The target is the Ig-like V-type domain of mouse cell adhesion molecule CEACAM5: QVKIESLPRNVAVGKSVLFLVHNFPEVFRAFSWYKPAYKSHTSKIVEYHRFTDSATVGAAYRGIEVIFTNGSMVMIDVTEDDAGFYMLEILREDFKVEKAYVQLHVN

The starting nanobody, numbered sequentially along its chain: EVQLVESGGGLVQPGGSLTLSCAASGFPANGLVVAWYRQAPGKKRELVAFITPGGFALYMDSVKGRFTISRDNAKNSVYLQMNSLRAEDTAVYYCAALVLSTLDPSWGQGTLVTVSS

This is the structural model for those sequences.
């Protein structure tokens, strides 16, 4: 039941967007943001680990992504190539995985 | 309107240390995401580290363990402590701040760090 809202829904090139996460679980082990690549490949942007209060960046991290510990993410200075679907993956306390998706439109 | 003033840049020997300061005005620093970026000659501007209002900090691998980002809310300022400096750390360092209500960053004018023997 995690939901993601893009604010704004349509972002102009050079502007910023917030992926605001709703119903983020109080108890969790980690979360990761992915930029789905074409084909069957997804590229990790960043992963947050709750117990160490730390994050690791993935291959898709461009240095424009700021994460918050409630799962939300801001992207600064968006380009046309940033458009598309993004996925938030949450590793829950019981090791089950929850996924949520959001689409970014860039003008 | 957030205004940012960087200071603390200069010439330092390899292995040395510097502290960069980013003084914010026009908005309380404890409501800002603050990041340090750097731009070396001939290269694109790259993230160094950021700190959120809640105090979560993220460091790029190239500086992790050598640089520390911190905030002093009484002085409305954010700091980048740079230790064990290397020649490849030579760059203009920019402070950027994001006001969460508007989401667009404000940028400082930059402060030059030169690491050379």
């Amino acid at each position: 039941q995690v939901k993601i809202e893009s604010l704004p829904r349509n972002v102009a090139v050079g502007k910023s967007v917030l992926f605001l996460v709703h119903n983020f679980p109080e108890v969790f082990r980690a979360f990761s943001w992915y930029k789905p690549a074409y084909k069957s490949h997804t590229s990790k942007i960043v992963e947050y680990h709750r117990f160490t209060d730390s994050a690791t960046v993935g291959a898709a991290y461009r240095g424009i992504e700021v994460i918050f510990t409630n799962g939300s993410m801001v992207m600064i200075d968006v380009t046309e190539d940033d458009a598309g679907f993004y996925m938030l993956e949450i590793l829950r306390e019981d090791f089950k995985v929850e996924k949520a998706y959001v689409q970014l439109h860039v003008n | 309107e957030v205004q940012l003033v960087e200071s603390g840049g200069g010439l330092v020997q390899p292995g040395g240390s510097l502290t960069l300061s980013c003084a914010a005005s026009g908005f309380p620093a404890n409501g800002l995401v603050v990041a340090w970026y750097r731009q070396a000659p001939g290269k694109k501007r790259e993230l160094v580290a950021f700190i959120t209002p809640g105090g979560f900090a993220l460091y790029m691998d190239s500086v992790k363990g050598r640089f520390t980002i911190s905030r002093d809310n009484a002085k409305n300022s954010v700091y980048l402590q740079m230790n064990s400096l290397r020649a490849e750390d030579t760059a203009v360092y920019y402070c950027a701040a994001l006001v969460l209500s508007t989401l667009d960053p404000s940028w400082g004018q930059g402060t030059l760090v030169t690491v050379s023997s």

Every structure and binding outcome here is a computed prediction, not a measurement.

D104S shortens the binder's Asp104, a CDR3 residue that hydrogen-bonds to target Ser16, including its backbone. The model says the swap greatly weakens the interface, so the starting design remains the running best. The variant has no reliable bound structure. Serine can still form hydrogen bonds, but it may lack the reach or charge this spot needs.

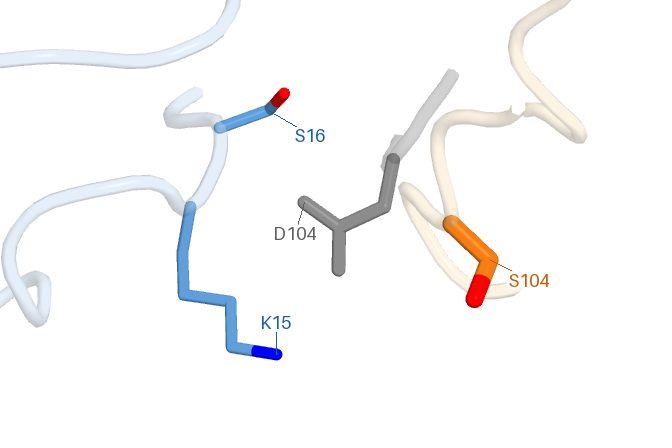
D104S, with the old side chain in gray, the new one in orange, and target Lys15 and Ser16 in blue. The close-ups each come from a single predicted structure, whose polar contacts are dashed; only those that persist from model to model count as bonds in the text.

D104T puts threonine in place of the same aspartate, the partner of target Ser16. With it, the binder likely ranks far below the running best. Its contacts are uncertain, but the two variants together suggest that a small neutral hydroxyl cannot stand in for the carboxylate.

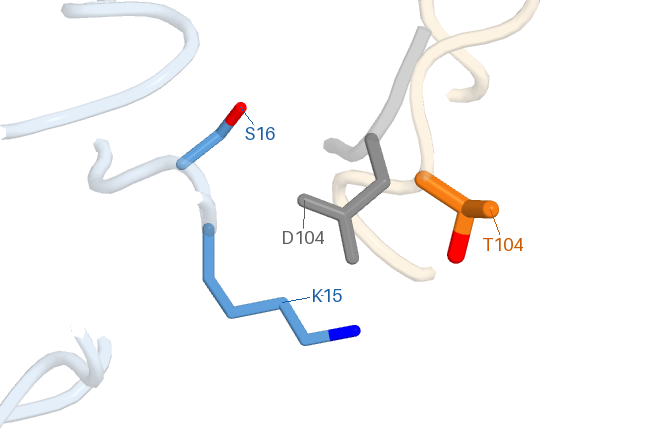
D104T beside target Lys15 and Ser16.

L103V+D104W changes that aspartate along with binder Leu103, which rests against target Leu18 and makes a backbone hydrogen bond to target Ser16. Owing to the pair, the complex is predicted to weaken sharply. No dependable placement emerges. A shorter side chain at 103, a bulky uncharged ring at 104, or both could be responsible.

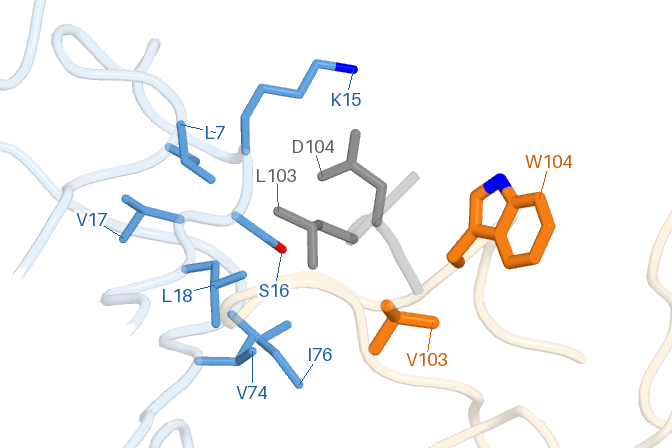
L103V+D104W laid onto the earlier design's pose, near target Lys15, Ser16, Val17 and Leu18.

L98Y+L100F makes two CDR3 leucines aromatic: Leu98, which touches target Val74, and Leu100, which touches target Phe68. The variant is predicted to underperform the running best. The model cannot place it with confidence. The rings may be too large for spaces that suit leucine, though neither swap can be blamed individually.

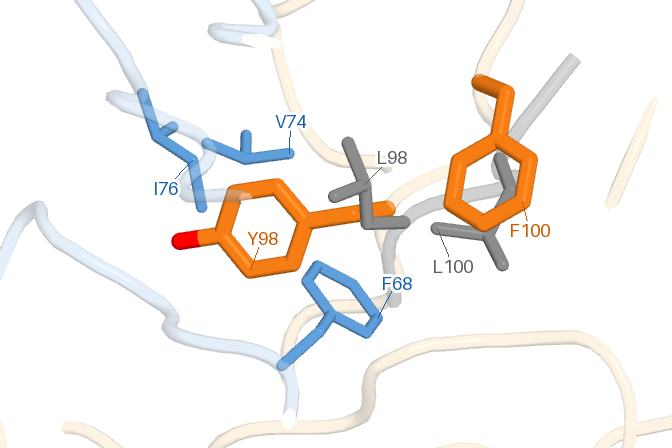
L98Y+L100F overlaid on the earlier design's pose, with target Phe68, Val74 and Ile76.

N30S+L32M alters Asn30 and Leu32 in CDR1, neither of which keeps a steady hold on the target. The model says the pair strengthens the interface, and both swaps enter the running best. Ser30 and Met32 make no lasting contact either, and binder Pro105 loses its contact with target Ile76. The contacts do not explain the gain, which might come from a change in loop shape.

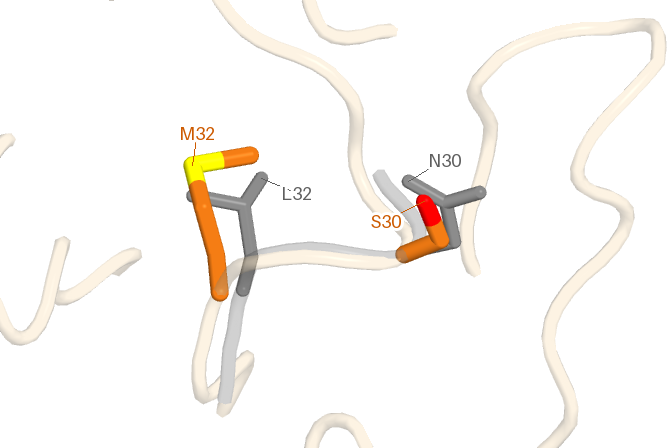
N30S+L32M, with no target residue close enough to draw.

L103V alone shortens the CDR3 leucine, which now lies against target Val17 and Leu18 while its backbone bonds to target Ser16. With this swap, the binder likely ranks far below the running best. Val103 touches target Leu7, Ser16 and Val17, but loses Leu18 and the hydrogen bond. Elsewhere, binder Tyr37 meets target Ile76, binder Phe50 meets target Ile67, and binder Arg45 forms a salt bridge with target Asp77. The binder seems to shift, and its added contacts apparently fail to replace the leucine's fit.

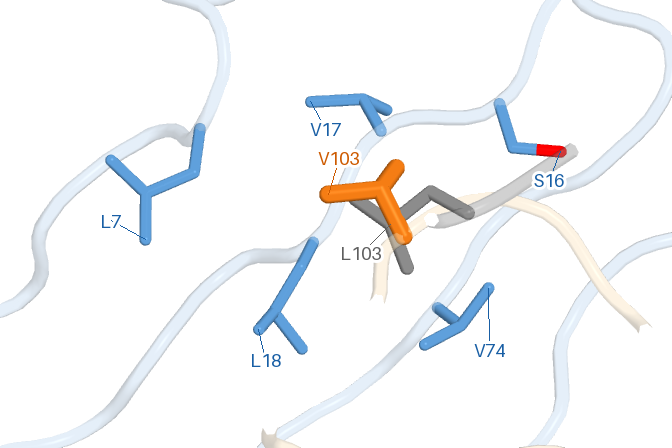
L103V among target Leu7, Ser16, Val17, Leu18 and Val74.

V33I+P53W enlarges Val33 in CDR1, which sits against target Val66 and Phe68, and Pro53 in CDR2, which only grazes that phenylalanine. The complex is expected to weaken greatly as a result. The new contacts cannot be read reliably, but either larger residue could crowd the surface around target Phe68.

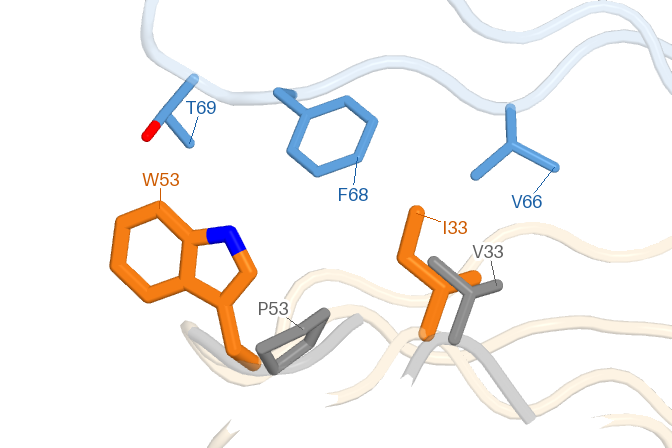
V33I+P53W near target Val66, Phe68 and Thr69.

L103Y brings an aromatic ring to the CDR3 position that contacts target Ser16, Val17 and Leu18. In the predictions it falls far short of the running best. No convincing bound arrangement appears. Since both the smaller valine and the larger tyrosine fare badly, this site probably selects for leucine's size and shape.

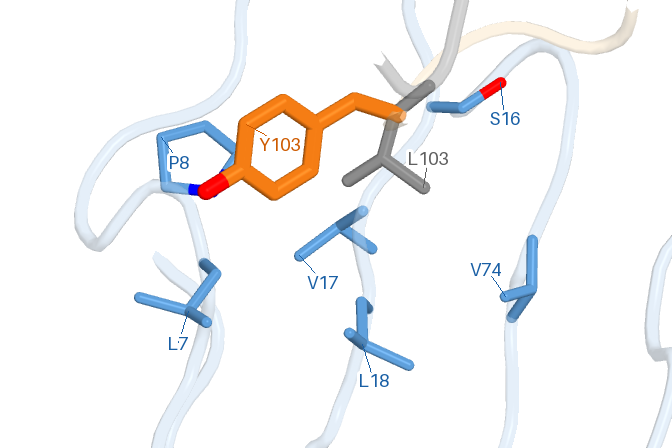
L103Y with nearby target residues, including Leu7, Pro8, Val17 and Leu18.

V33F replaces the CDR1 valine facing target Val66 and Phe68 with phenylalanine. The model says this severely weakens the interface. The binder's position is unresolved. Phenylalanine is hydrophobic like the patch it faces, so the likelier problem is too little room for a ring.

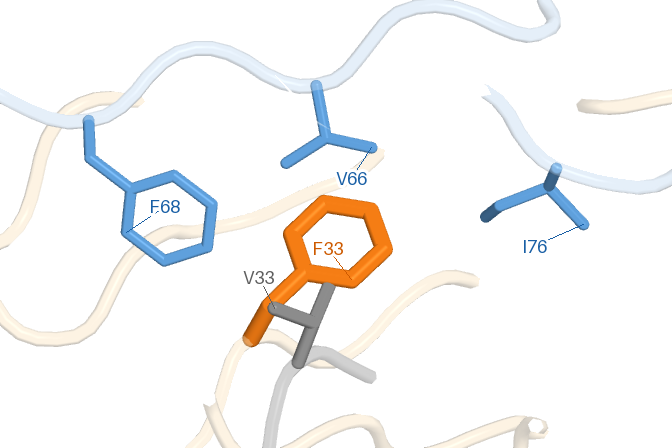
V33F facing target Val66, Phe68 and Ile76.

G55N adds a polar side chain at Gly55 in CDR2, which has no consistent contact with the target. With it, the binder likely ranks above the running best, and the swap is carried forward alongside N30S+L32M. Asn55 also makes no steady contact, so direct interactions do not account for the result. It may help settle the turn that presents the neighboring binder residue Phe56.

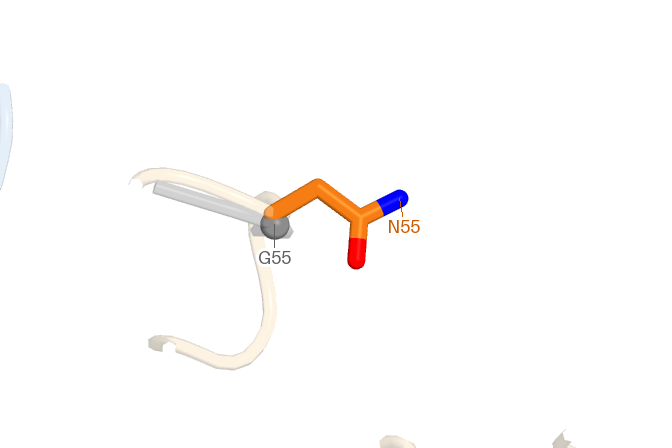
G55N, with no target residue near enough to be shown.

L98Q places an amide where Leu98 of CDR3 meets target Val74. Owing to this swap, the modeled complex weakens greatly. There is no trustworthy picture of the new contacts. Glutamine is close to leucine in size, which points to the cost of burying a polar group against a hydrophobic strand.

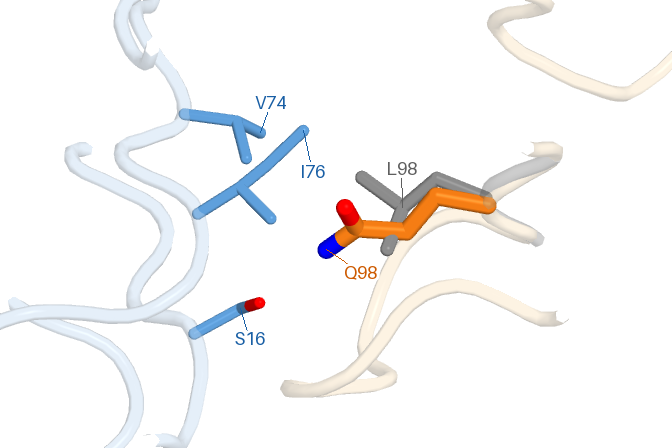
L98Q superimposed on the earlier design's pose, near target Ser16, Val74 and Ile76.

L100V+L103Y trims binder Leu100, which leans on target Phe68, and enlarges binder Leu103, which lies along target Ser16 to Leu18. Its predicted standing is far below the running best. The model finds no secure placement. L103Y is already damaging alone in an earlier background, so this variant says little about valine at 100.

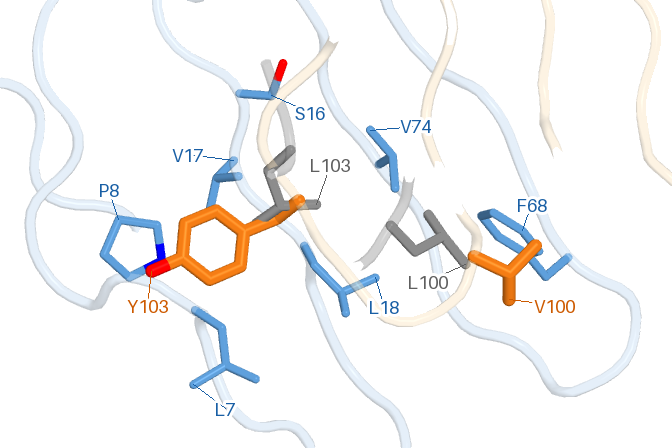
L100V+L103Y with target residues including Ser16, Val17, Leu18 and Phe68.

F50A removes the ring of Phe50 in CDR2, which presses against target Val66. According to the model, the interface becomes much weaker. The bound geometry is uncertain, but alanine's methyl group probably leaves a gap over the target valine.

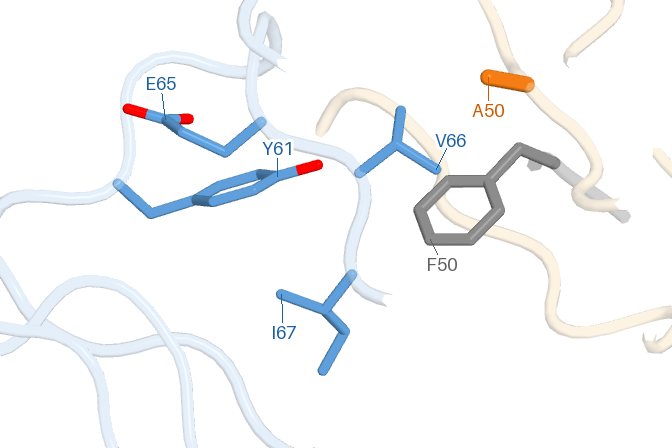
F50A opposite target Tyr61, Glu65, Val66 and Ile67.

T52S+D104N takes a methyl group from Thr52 in CDR2, which touches target Phe68, and the charge from binder Asp104, which in the running best only brushes target Lys15. With both swaps, the binder likely ranks far lower. No reliable contacts can be assigned, and the two effects cannot be separated. Every replacement tried at 104 removes the negative charge, so that charge may matter even with little direct contact, though lost packing at 52 could also contribute.

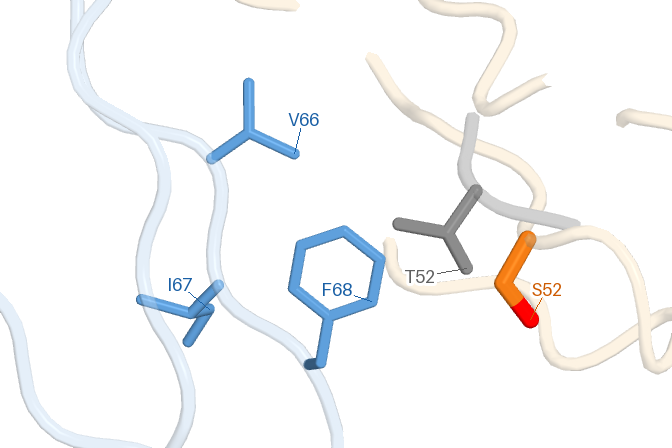
T52S beside target Val66, Ile67 and Phe68.

F50L exchanges the CDR2 ring on target Val66 for a branched aliphatic side chain. It is predicted to underperform the running best by a wide margin. This variant also lacks a well-defined complex. Taken with F50A, it suggests that hydrophobicity is not enough and that the site needs phenylalanine's volume or flat face.

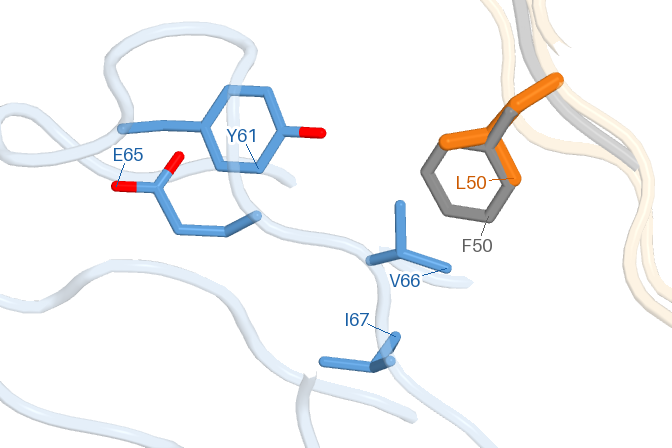
F50L laid onto the earlier design's pose, with target Tyr61, Glu65, Val66 and Ile67.

F56L makes the same exchange at Phe56 in CDR2, whose ring spans target Tyr48, Asp53, Ser54, Ala55, Ile67 and Thr69. The complex is predicted to weaken as a result. Leu56 keeps target Tyr48, Ser54 and Ile67 but no longer reaches the others. That partial coverage may be why the penalty is milder than for leucine at binder position 50.

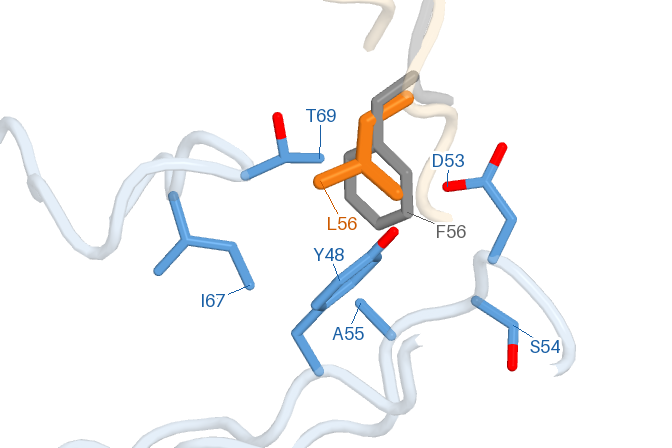
F56L among target Tyr48, Asp53, Ser54, Ala55, Ile67 and Thr69.

P105V replaces Pro105 in CDR3, which in the running best is back in contact with target Ile76. The model says the swap strengthens the interface, and it is kept. Val105 touches the same isoleucine, so no new partner at this position explains the gain. Valine may fit more snugly, or releasing proline's backbone constraint may let the loop settle better.

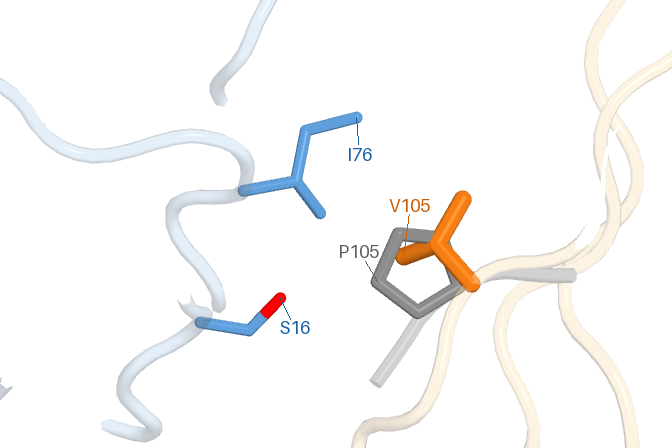
P105V next to target Ser16 and Ile76.

The best design overall carries N30S+L32M+G55N+P105V, has a confidently modeled interface, and is predicted to rank far above the start: EVQLVESGGGLVQPGGSLTLSCAASGFPASGMVVAWYRQAPGKKRELVAFITPGNFALYMDSVKGRFTISRDNAKNSVYLQMNSLRAEDTAVYYCAALVLSTLDVSWGQGTLVTVSS

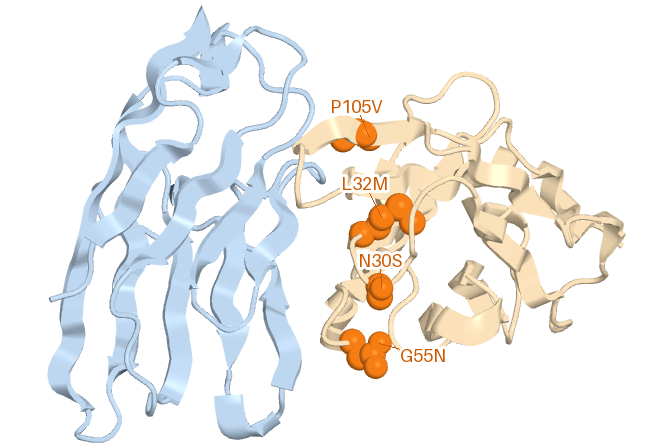
The whole final complex, with the target in pale blue, the binder in pale orange, and side chains that differ from the start as orange spheres.

The predictions favor a binder that covers this target's hydrophobic strands with closely fitted side chains. On the binder, that means a small Val33 against target Val66 and Phe68, an aromatic Phe50 on target Val66, and a broad Phe56 across the patch around target Tyr48 and Ile67. In CDR3, they favor Leu98 on target Val74 and Ile76, Leu103 along target Ser16 to Leu18 with its backbone hydrogen bond, and valine over proline at 105. Binder Asp104 is worth keeping, although the final contacts do not show why.

Binder Thr52 and Leu100 both meet target Phe68, but they change only in pairs, so their preferences are less certain. The framework residues Tyr37, Leu47 and Met60, with Leu58 of CDR2, cover target Val57, Tyr61 and Gly63 and remain untested. Away from direct contact, the predictions favor binder Asn55 and the Ser30 and Met32 pair. They argue against a ring at binder position 33, smaller side chains at 50 or 56, a polar residue at 98, resizing 103, and removing the carboxylate at 104.